User: The target is a DUF2726 domain-containing protein from Cyanobacteriota.

Target sequence: MSYAYNSEEFDFNSENDFIPNFENGEIINELEMIVMEIVEMILGDRFRYCPQVPLGVICSHSVGWLPNEIWKFWVNSRVDIALMKRGFKASRNAKLVIECQSHYHDSLEAQVRDRKKAKLLEKVGVPLIYVRSVETDRRFYRFYTPDANRDIFYNIINQDGRTELETFLTAIVTL

Starting minibinder: DEQALIKALLRILAKQVKAAEENPAYKREARRLLEEYMDVRRDPDDPDAIRKYRRLLRKFERYLRFIEREQAAAQ

Structure prediction before any mutation:
Amino acid sequence: MSYAYNSEEFDFNSENDFIPNFENGEIINELEMIVMEIVEMILGDRFRYCPQVPLGVICSHSVGWLPNEIWKFWVNSRVDIALMKRGFKASRNAKLVIECQSHYHDSLEAQVRDRKKAKLLEKVGVPLIYVRSVETDRRFYRFYTPDANRDIFYNIINQDGRTELETFLTAIVTL
Amino acid sequence: DEQALIKALLRILAKQVKAAEENPAYKREARRLLEEYMDVRRDPDDPDAIRKYRRLLRKFERYLRFIEREQAAAQ
Repeated sequence: MSYAYNSEEFDFNSENDFIPNFENGEIINELEMIVMEIVEMILGDRFRYCPQVPLGVICSHSVGWLPNEIWKFWVNSRVDIALMKRGFKASRNAKLVIECQSHYHDSLEAQVRDRKKAKLLEKVGVPLIYVRSVETDRRFYRFYTPDANRDIFYNIINQDGRTELETFLTAIVTL
Repeated sequence: DEQALIKALLRILAKQVKAAEENPAYKREARRLLEEYMDVRRDPDDPDAIRKYRRLLRKFERYLRFIEREQAAAQ
């Protein structure tokens, strides 16, 4: 009796015509792309943006053990956008994290994950800003902090709106 | 009006942030003022918003004058 299959390795050496197709996927979604364009426009002379950064890189842990739940969350989570200062001699730490949020973040489960992420970023002193689009007016985007239930709306098409956003984000990073 | 007050506050905030980049001693109070600004902004339907923004603008202006006075004395 022969083996019917071997499940230990995907078919990298297979000549089988029925292997699953792979396609080149998108790194980021539309909201993330828009936010990165805005951030580059207003902060790009001072900061580099880094998409899809593992939380474990931003929130470093060098000692002992972590409770299993925290460890799994820390290892498996990412942030949408991290900013670090430009310059060869500049620190390579994240100076700001921006999370692009959708309606899926309104579920209780997503809110718990968001709260855990916010808590870890707070512990290492990295500011966190959430961004949502405004369905009723695509000129505006909501920027808000984890502890806020308030809408801070910025018109990103308007120069005054972009200047106000730049001032706000610079204050968050600096202070 | 409300938008004019917000623009004035942000203009002063930018100056306080620049000062705090050069001298960290200014960070604590500037952060406190930023947090007060965010608190006023968090309730867009507050019927007292204009009064709160005007009061906050006086606080922002007072602290900026303090910073500028210290910077002048250091020269």

All structures and changes in binding here are computed predictions, not measurements.

Will the target be bound less tightly after K7R, V17I, M38Q and E70D?

Expert: Yes, far less tightly, the prediction says. In the starting binder, K7 forms a salt bridge with the target's D160, V17 rests against its T170, A171, T174 and L175, and M38 lies on its F168; E70 has no stable contact. The variant has no reliable pose. Polar glutamine may be a poor partner for the F168 ring, but four simultaneous substitutions leave the cause open.

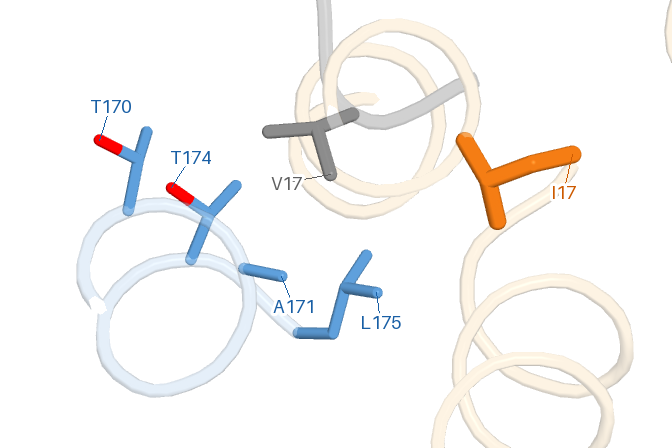
V17I near target T170, A171, T174 and L175, overlaid on the earlier pose, with the old side chain gray, the new one orange and target residues blue. Throughout, dashed lines are the polar contacts of just the one model drawn; the text goes by what most predictions agree on, which may be fewer bonds.

User: Would the variant with L13Y and A14G hurt the binder's grip?

Expert: Yes, it is predicted to weaken binding greatly. L13, in the binder's first helix, sits against target T167 and A171, while A14 only grazes T167. No dependable placement emerges afterwards. Tyrosine may be too bulky here, and glycine tends to loosen helices, so either could contribute.

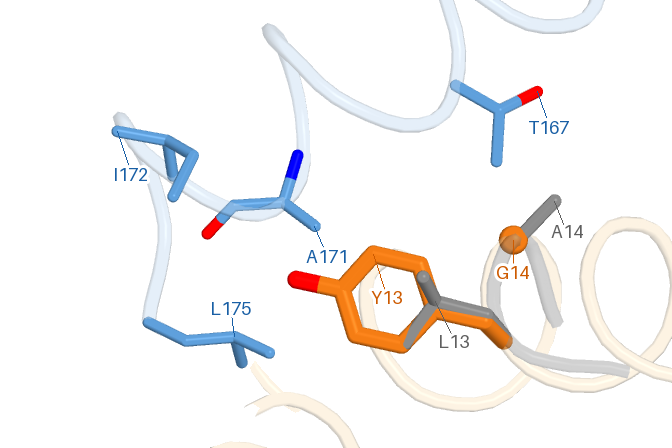
L13Y and A14G overlaid on the earlier pose, beside target T167, A171, I172 and L175.

User: Does L13Y with E21L reduce how well the binder holds on?

Expert: Yes, the predicted hold is sharply reduced. Besides altering L13, this replaces the glutamate lying against target T174 with a hydrophobic leucine, and the binder finds no clear position. L13Y is common to this variant and the previous one, but always has company, so it remains only a suspect.

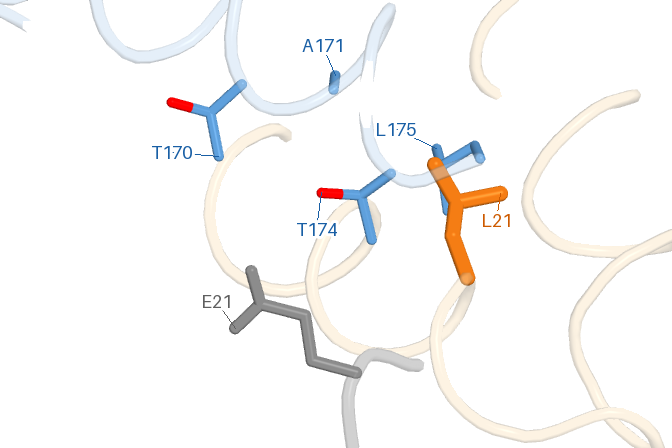
E21L overlaid on the earlier pose, near target T170, A171, T174 and L175.

User: Is A14L with E21L a favourable change?

Expert: No, it is predicted to be very unfavourable. Leucines could in principle bury more surface where the binder's A14 brushes target T167 and its E21 meets T174, yet no convincing complex forms. The face of the first helix may have little room for larger hydrophobic groups.

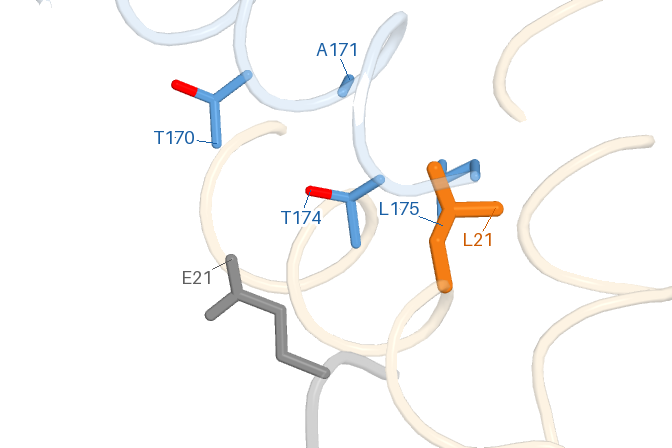
This variant's E21L on the earlier pose, with target T170, A171, T174 and L175.

User: Give me a call on L10I with E21A: keep, cut or indifferent?

Expert: Cut; predicted binding is much worse. The binder's L10 nestles against target E164 and T167. Isoleucine has the same size but branches nearer the backbone, which may spoil that fit, while alanine at 21 offers less reach toward target T174. With the new pose uncertain, neither explanation can be checked.

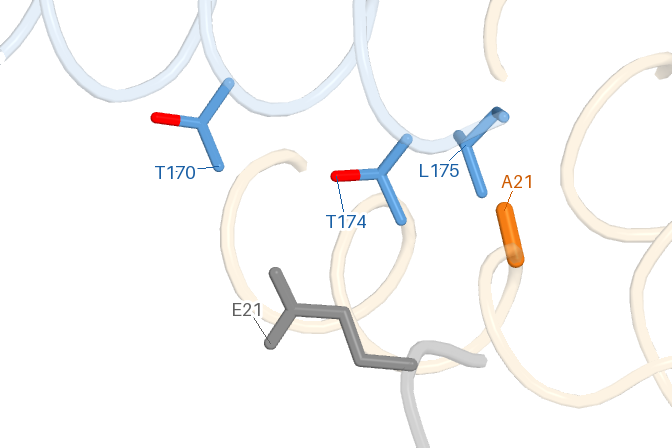
E21A overlaid on the earlier pose, near target T170, T174 and L175.

User: Is the variant with Q3N and K27P expected to keep, gain or lose binding?

Expert: It is expected to lose a great deal. The binder's Q3 only skims target E164, and K27 skims T174 and L175, so the old contacts hardly explain why the pose becomes unreliable. Proline lacks a backbone NH and restricts the chain, so it may disturb the binder's second helix.

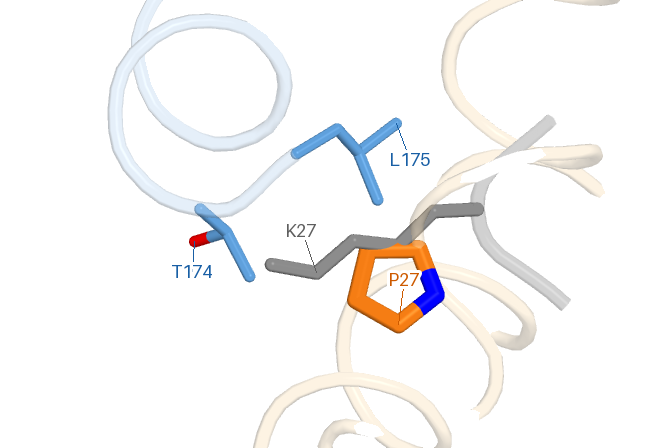
K27P beside target T174 and L175.

User: Will the target be bound less tightly after A14T and R31V?

Expert: Yes, less tightly in the prediction. At binder position 14, threonine grazes target T167 just as alanine does. R31 both touches target L175 and hydrogen-bonds to its backbone; valine keeps the touch but cannot make the bond.

The binder shifts. Its E35 gains a salt bridge to target R150, M38 reaches R150 and R41 reaches E164, but L13 leaves A171 and L34 leaves both A171 and L175. This suggests that R31 helps hold that end of the interface in place, though A14T may contribute.

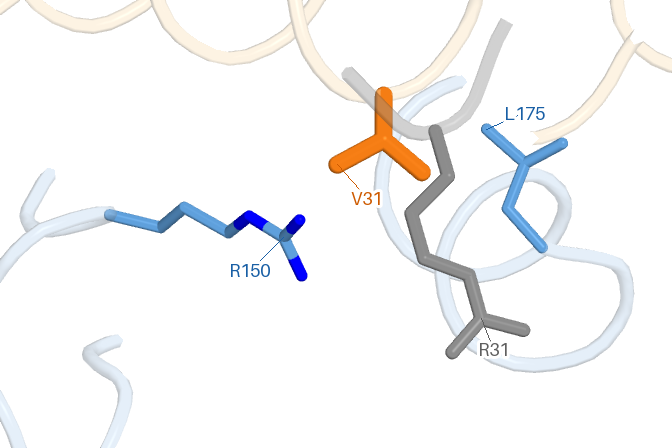
R31V with target R150 and L175.

User: Would Q3R, K7E, E21Q and L34Q together hurt the grip?

Expert: Yes, they should weaken it severely. K7E puts a negative charge where the binder pairs with the target's acidic D160, and L34Q puts a polar amide where leucine covers the nonpolar A171 and L175. Both are plausible culprits, but the variant has no trustworthy pose, and the substitutions at 3 and 21 cannot be cleared.

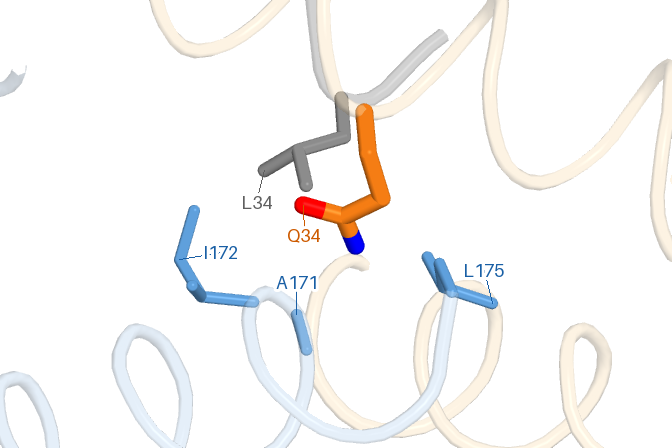
L34Q overlaid on the earlier pose, near target A171, I172 and L175.

User: Does A30T with L34F reduce the hold on the target?

Expert: No, the predicted hold becomes firmer, making this the best design so far, and both substitutions carry forward. In the binder's second helix, T30 touches target L175 as alanine does. F34 retains leucine's contacts with A171 and L175 and adds F168 and I172, though binder L13 loses A171 and V17 loses L175. The broad ring probably covers this hydrophobic patch more fully, but its effect cannot be separated from that of A30T.

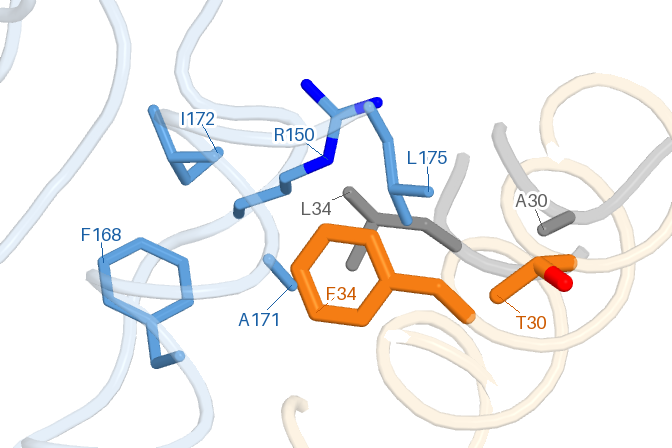
L34F and A30T with target R150, F168, A171, I172 and L175.

User: Is adding A4E, A14G, R32K and F34M favourable?

Expert: No, it is predicted to be unfavourable against the best design so far. Binder positions 4 and 32 stay clear of the target, and 14 still just brushes T167. The main difference is at 34, where methionine keeps only L175 of the ring's four target partners. Binder K27 settles against L175, apparently too little compensation. Lost hydrophobic coverage is a likely cause, and the glycine may also cost helix stability.

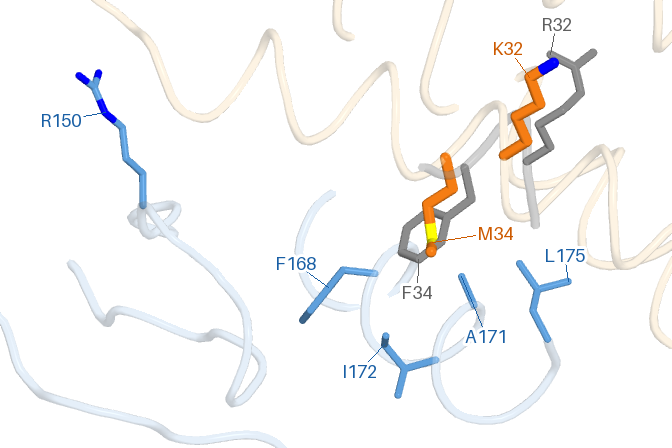
F34M and R32K with target R150, F168, A171, I172 and L175.

User: Keep, cut or indifferent on K27M, F34W, E35Q and Y37F?

Expert: Cut; computed binding drops steeply. In the best design so far, K27 hydrogen-bonds to the backbone of target T174 and Y37 to target E164, and neither replacement side chain can do the same. Tryptophan may also overfill the space F34 occupies, while E35 has no lasting contact to lose. No pose is clear enough to separate these effects.

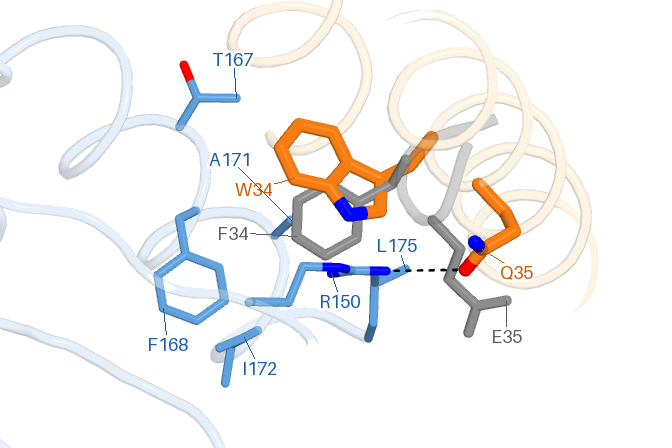
F34W and E35Q with target R150, T167, F168, A171, I172 and L175.

User: Should the variant with V17T and F34E keep, gain or lose binding?

Expert: It is likely to lose heavily, and the modelled binder takes a different pose. T17 has no stable contact, whereas valine meets target T170, A171 and T174. E34 abandons the hydrophobic patch to touch and hydrogen-bond with target T136. Burying a charge among nonpolar residues is costly, so making both positions polar probably removes much of the attraction to the original site.

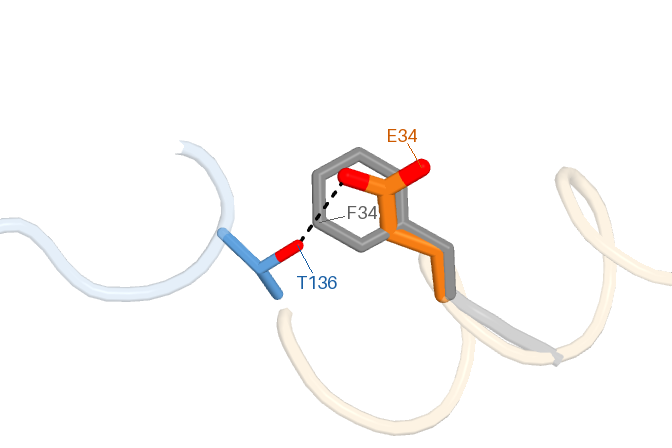
F34E beside target T136, with the old binder laid onto the new pose.

User: Will the target be bound less tightly after K7R, E21T, F34I and E35R?

Expert: Yes, far less tightly by prediction, with no settled pose. Isoleucine at binder position 34 is hydrophobic but probably cannot span target F168 through L175 as the ring does. R35 could be repelled by the target's nearby R150. The contacts of K7 with target D160 and E21 with T174 may suffer too, so the blame cannot be assigned.

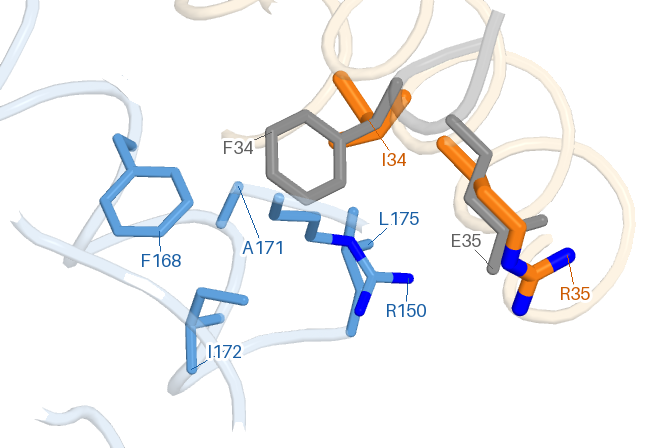
F34I and E35R overlaid on the earlier pose, near target R150, F168, A171, I172 and L175.

User: Would E21D with R41T hurt the grip?

Expert: Yes, predicted binding weakens greatly. Both binder side chains get shorter. D21 scarcely reaches target T174, and where R41 lies against target I152 and forms a salt bridge with E164, T41 merely grazes R150.

The binder slides, losing the K7 salt bridge to target D160 and the Y37 hydrogen bond to E164. New contacts from K7, A14 and M38 to target E164, T167 and T145, respectively, evidently fall short. Arginine's reach and charge may help fix the binder's alignment.

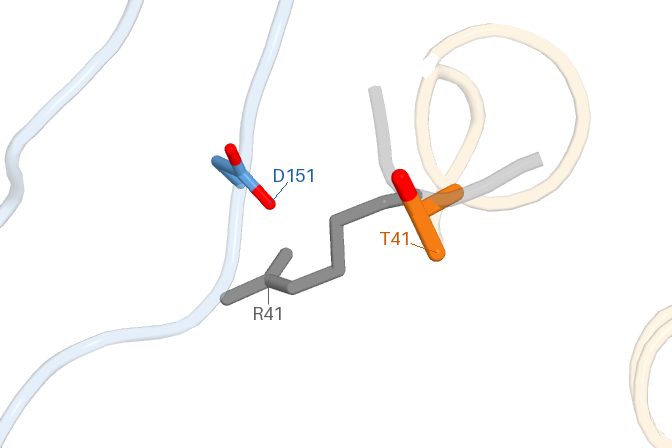
R41T near target D151, with the old binder laid onto the new pose.

User: Do V17I, R32K, E35D and M38L reduce the hold?

Expert: No, the modelled hold is firmer, and all four carry forward into the new best design so far. The binder's D35 forms a salt bridge with target R150, where E35 has no steady partner. L38 keeps methionine's contacts with target I152 and F168 and adds R150, and binder R41 gains a hydrogen bond to the backbone of target F153. I17 retains target A171 and T174 but gives up T170, and K32 stays out of contact.

The gain plausibly comes from a closer fit around the target's R150 loop and adjoining strand, though no substitution is isolated. V17I also appears in the first variant, so it is evidently tolerable in at least some company.

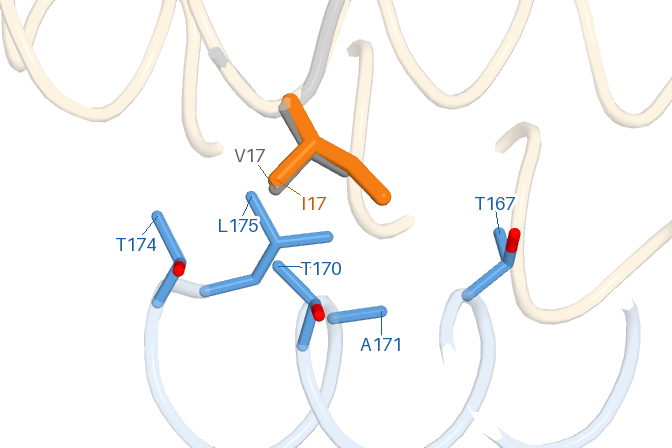
V17I with target T167, T170, A171, T174 and L175.

User: Is the combination of L10K, D35Q, L38F and R41M favourable?

Expert: No, the prediction is strongly unfavourable. D35Q and R41M remove the binder's charges for the salt bridges with target R150 and E164. L10K replaces a hydrophobic side chain against target E164 and T167, and L38F may crowd the space by I152 and F168. The pose is too uncertain to show which matters most.

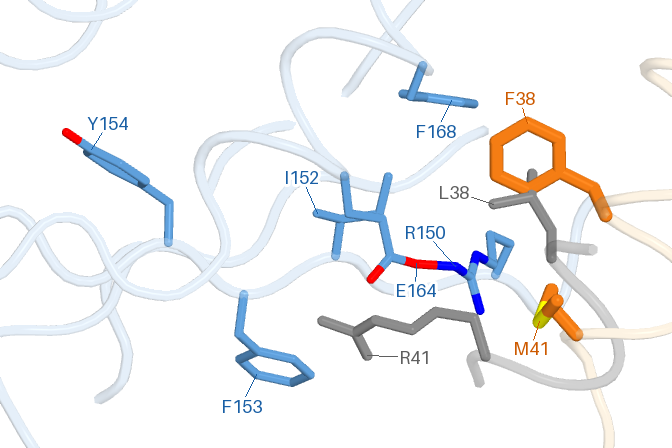
L38F and R41M with target R150, I152, F153, Y154, E164 and F168.

User: What is the call on Y37L with R41M: keep, cut or indifferent?

Expert: Cut; predicted binding worsens. The binder's Y37 and R41 both make polar contacts with target E164, and both are lost. L37 has no stable partner. M41 still touches target I152, now also touching R150 and pairing with it backbone to backbone, but loses the hydrogen bond to F153.

In the shifted pose, binder E2 forms a salt bridge with target R150 and Q3 bonds to the backbone of D151 and F153, while K7 leaves D160 and I17 leaves T174. This suggests that engaging E164 helps position the whole binder.

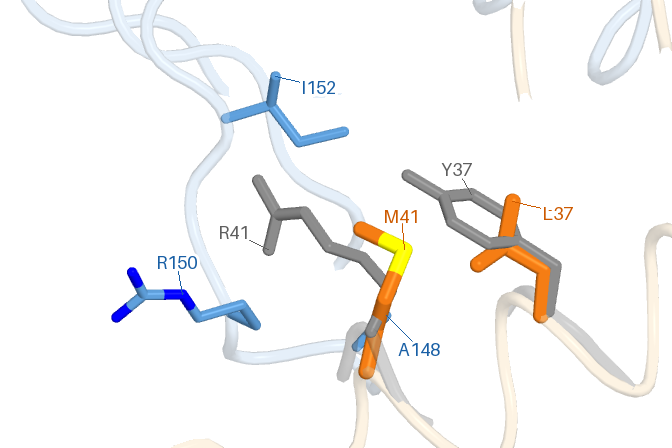
R41M and Y37L near target A148, R150 and I152, with the old binder laid onto the new pose.

User: Is the variant with T30R, F34Y, D35S and R41K expected to keep, gain or lose binding?

Expert: It is expected to lose substantially, and no credible pose remains. On the binder, R30 brings bulk and charge beside target L175, Y34 adds a hydroxyl at the hydrophobic patch, and S35 cannot form a salt bridge with R150. K41 stays positive but may not bridge target E164 and F153 as arginine does. Any of these could be responsible.

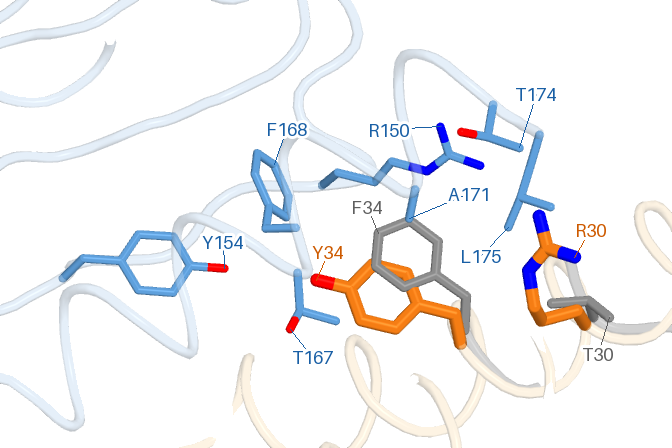
F34Y and T30R overlaid on the earlier pose, near target R150, Y154, T167, F168, A171, T174 and L175.

User: Which design is best overall, and what does this target want?

Expert: The best carries V17I, A30T, R32K, L34F, E35D and M38L. It is predicted to bind far better than the start, with a confidently modelled interface.

Its sequence is: DEQALIKALLRILAKQIKAAEENPAYKRETRKLFDEYLDVRRDPDDPDAIRKYRRLLRKFERYLRFIEREQAAAQ

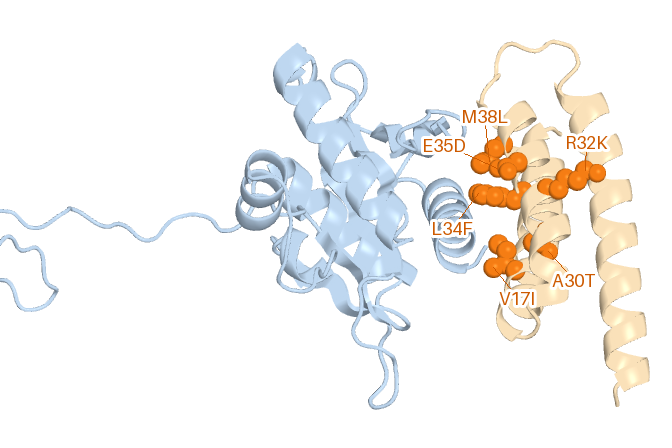
The final complex, with the target pale blue, the binder pale orange and side chains that differ from the start as orange spheres.

The predictions favour a hydrophobic centre: phenylalanine at binder position 34 over target F168, A171, I172 and L175, and leucine at 38 against R150, I152 and F168. Aliphatic L10, L13 and I17 line the target helix from E164 to T174.

Around that centre, they favour matched polar partners. The binder's K7 pairs with target D160, D35 with R150, and Y37 and R41 with E164. Its K27, R31, R41 and R42 hydrogen-bond to the target backbone at T174, L175, F153 and A148/N149, respectively. E21 rests against target T174, and every variant replacing it is predicted to bind worse.

They disfavour polar or smaller residues at 34, replacing R31 or R41, reversing the charges at 7 or 35, and putting glycine or proline in the helices. Since every variant combines substitutions, these are patterns rather than isolated effects.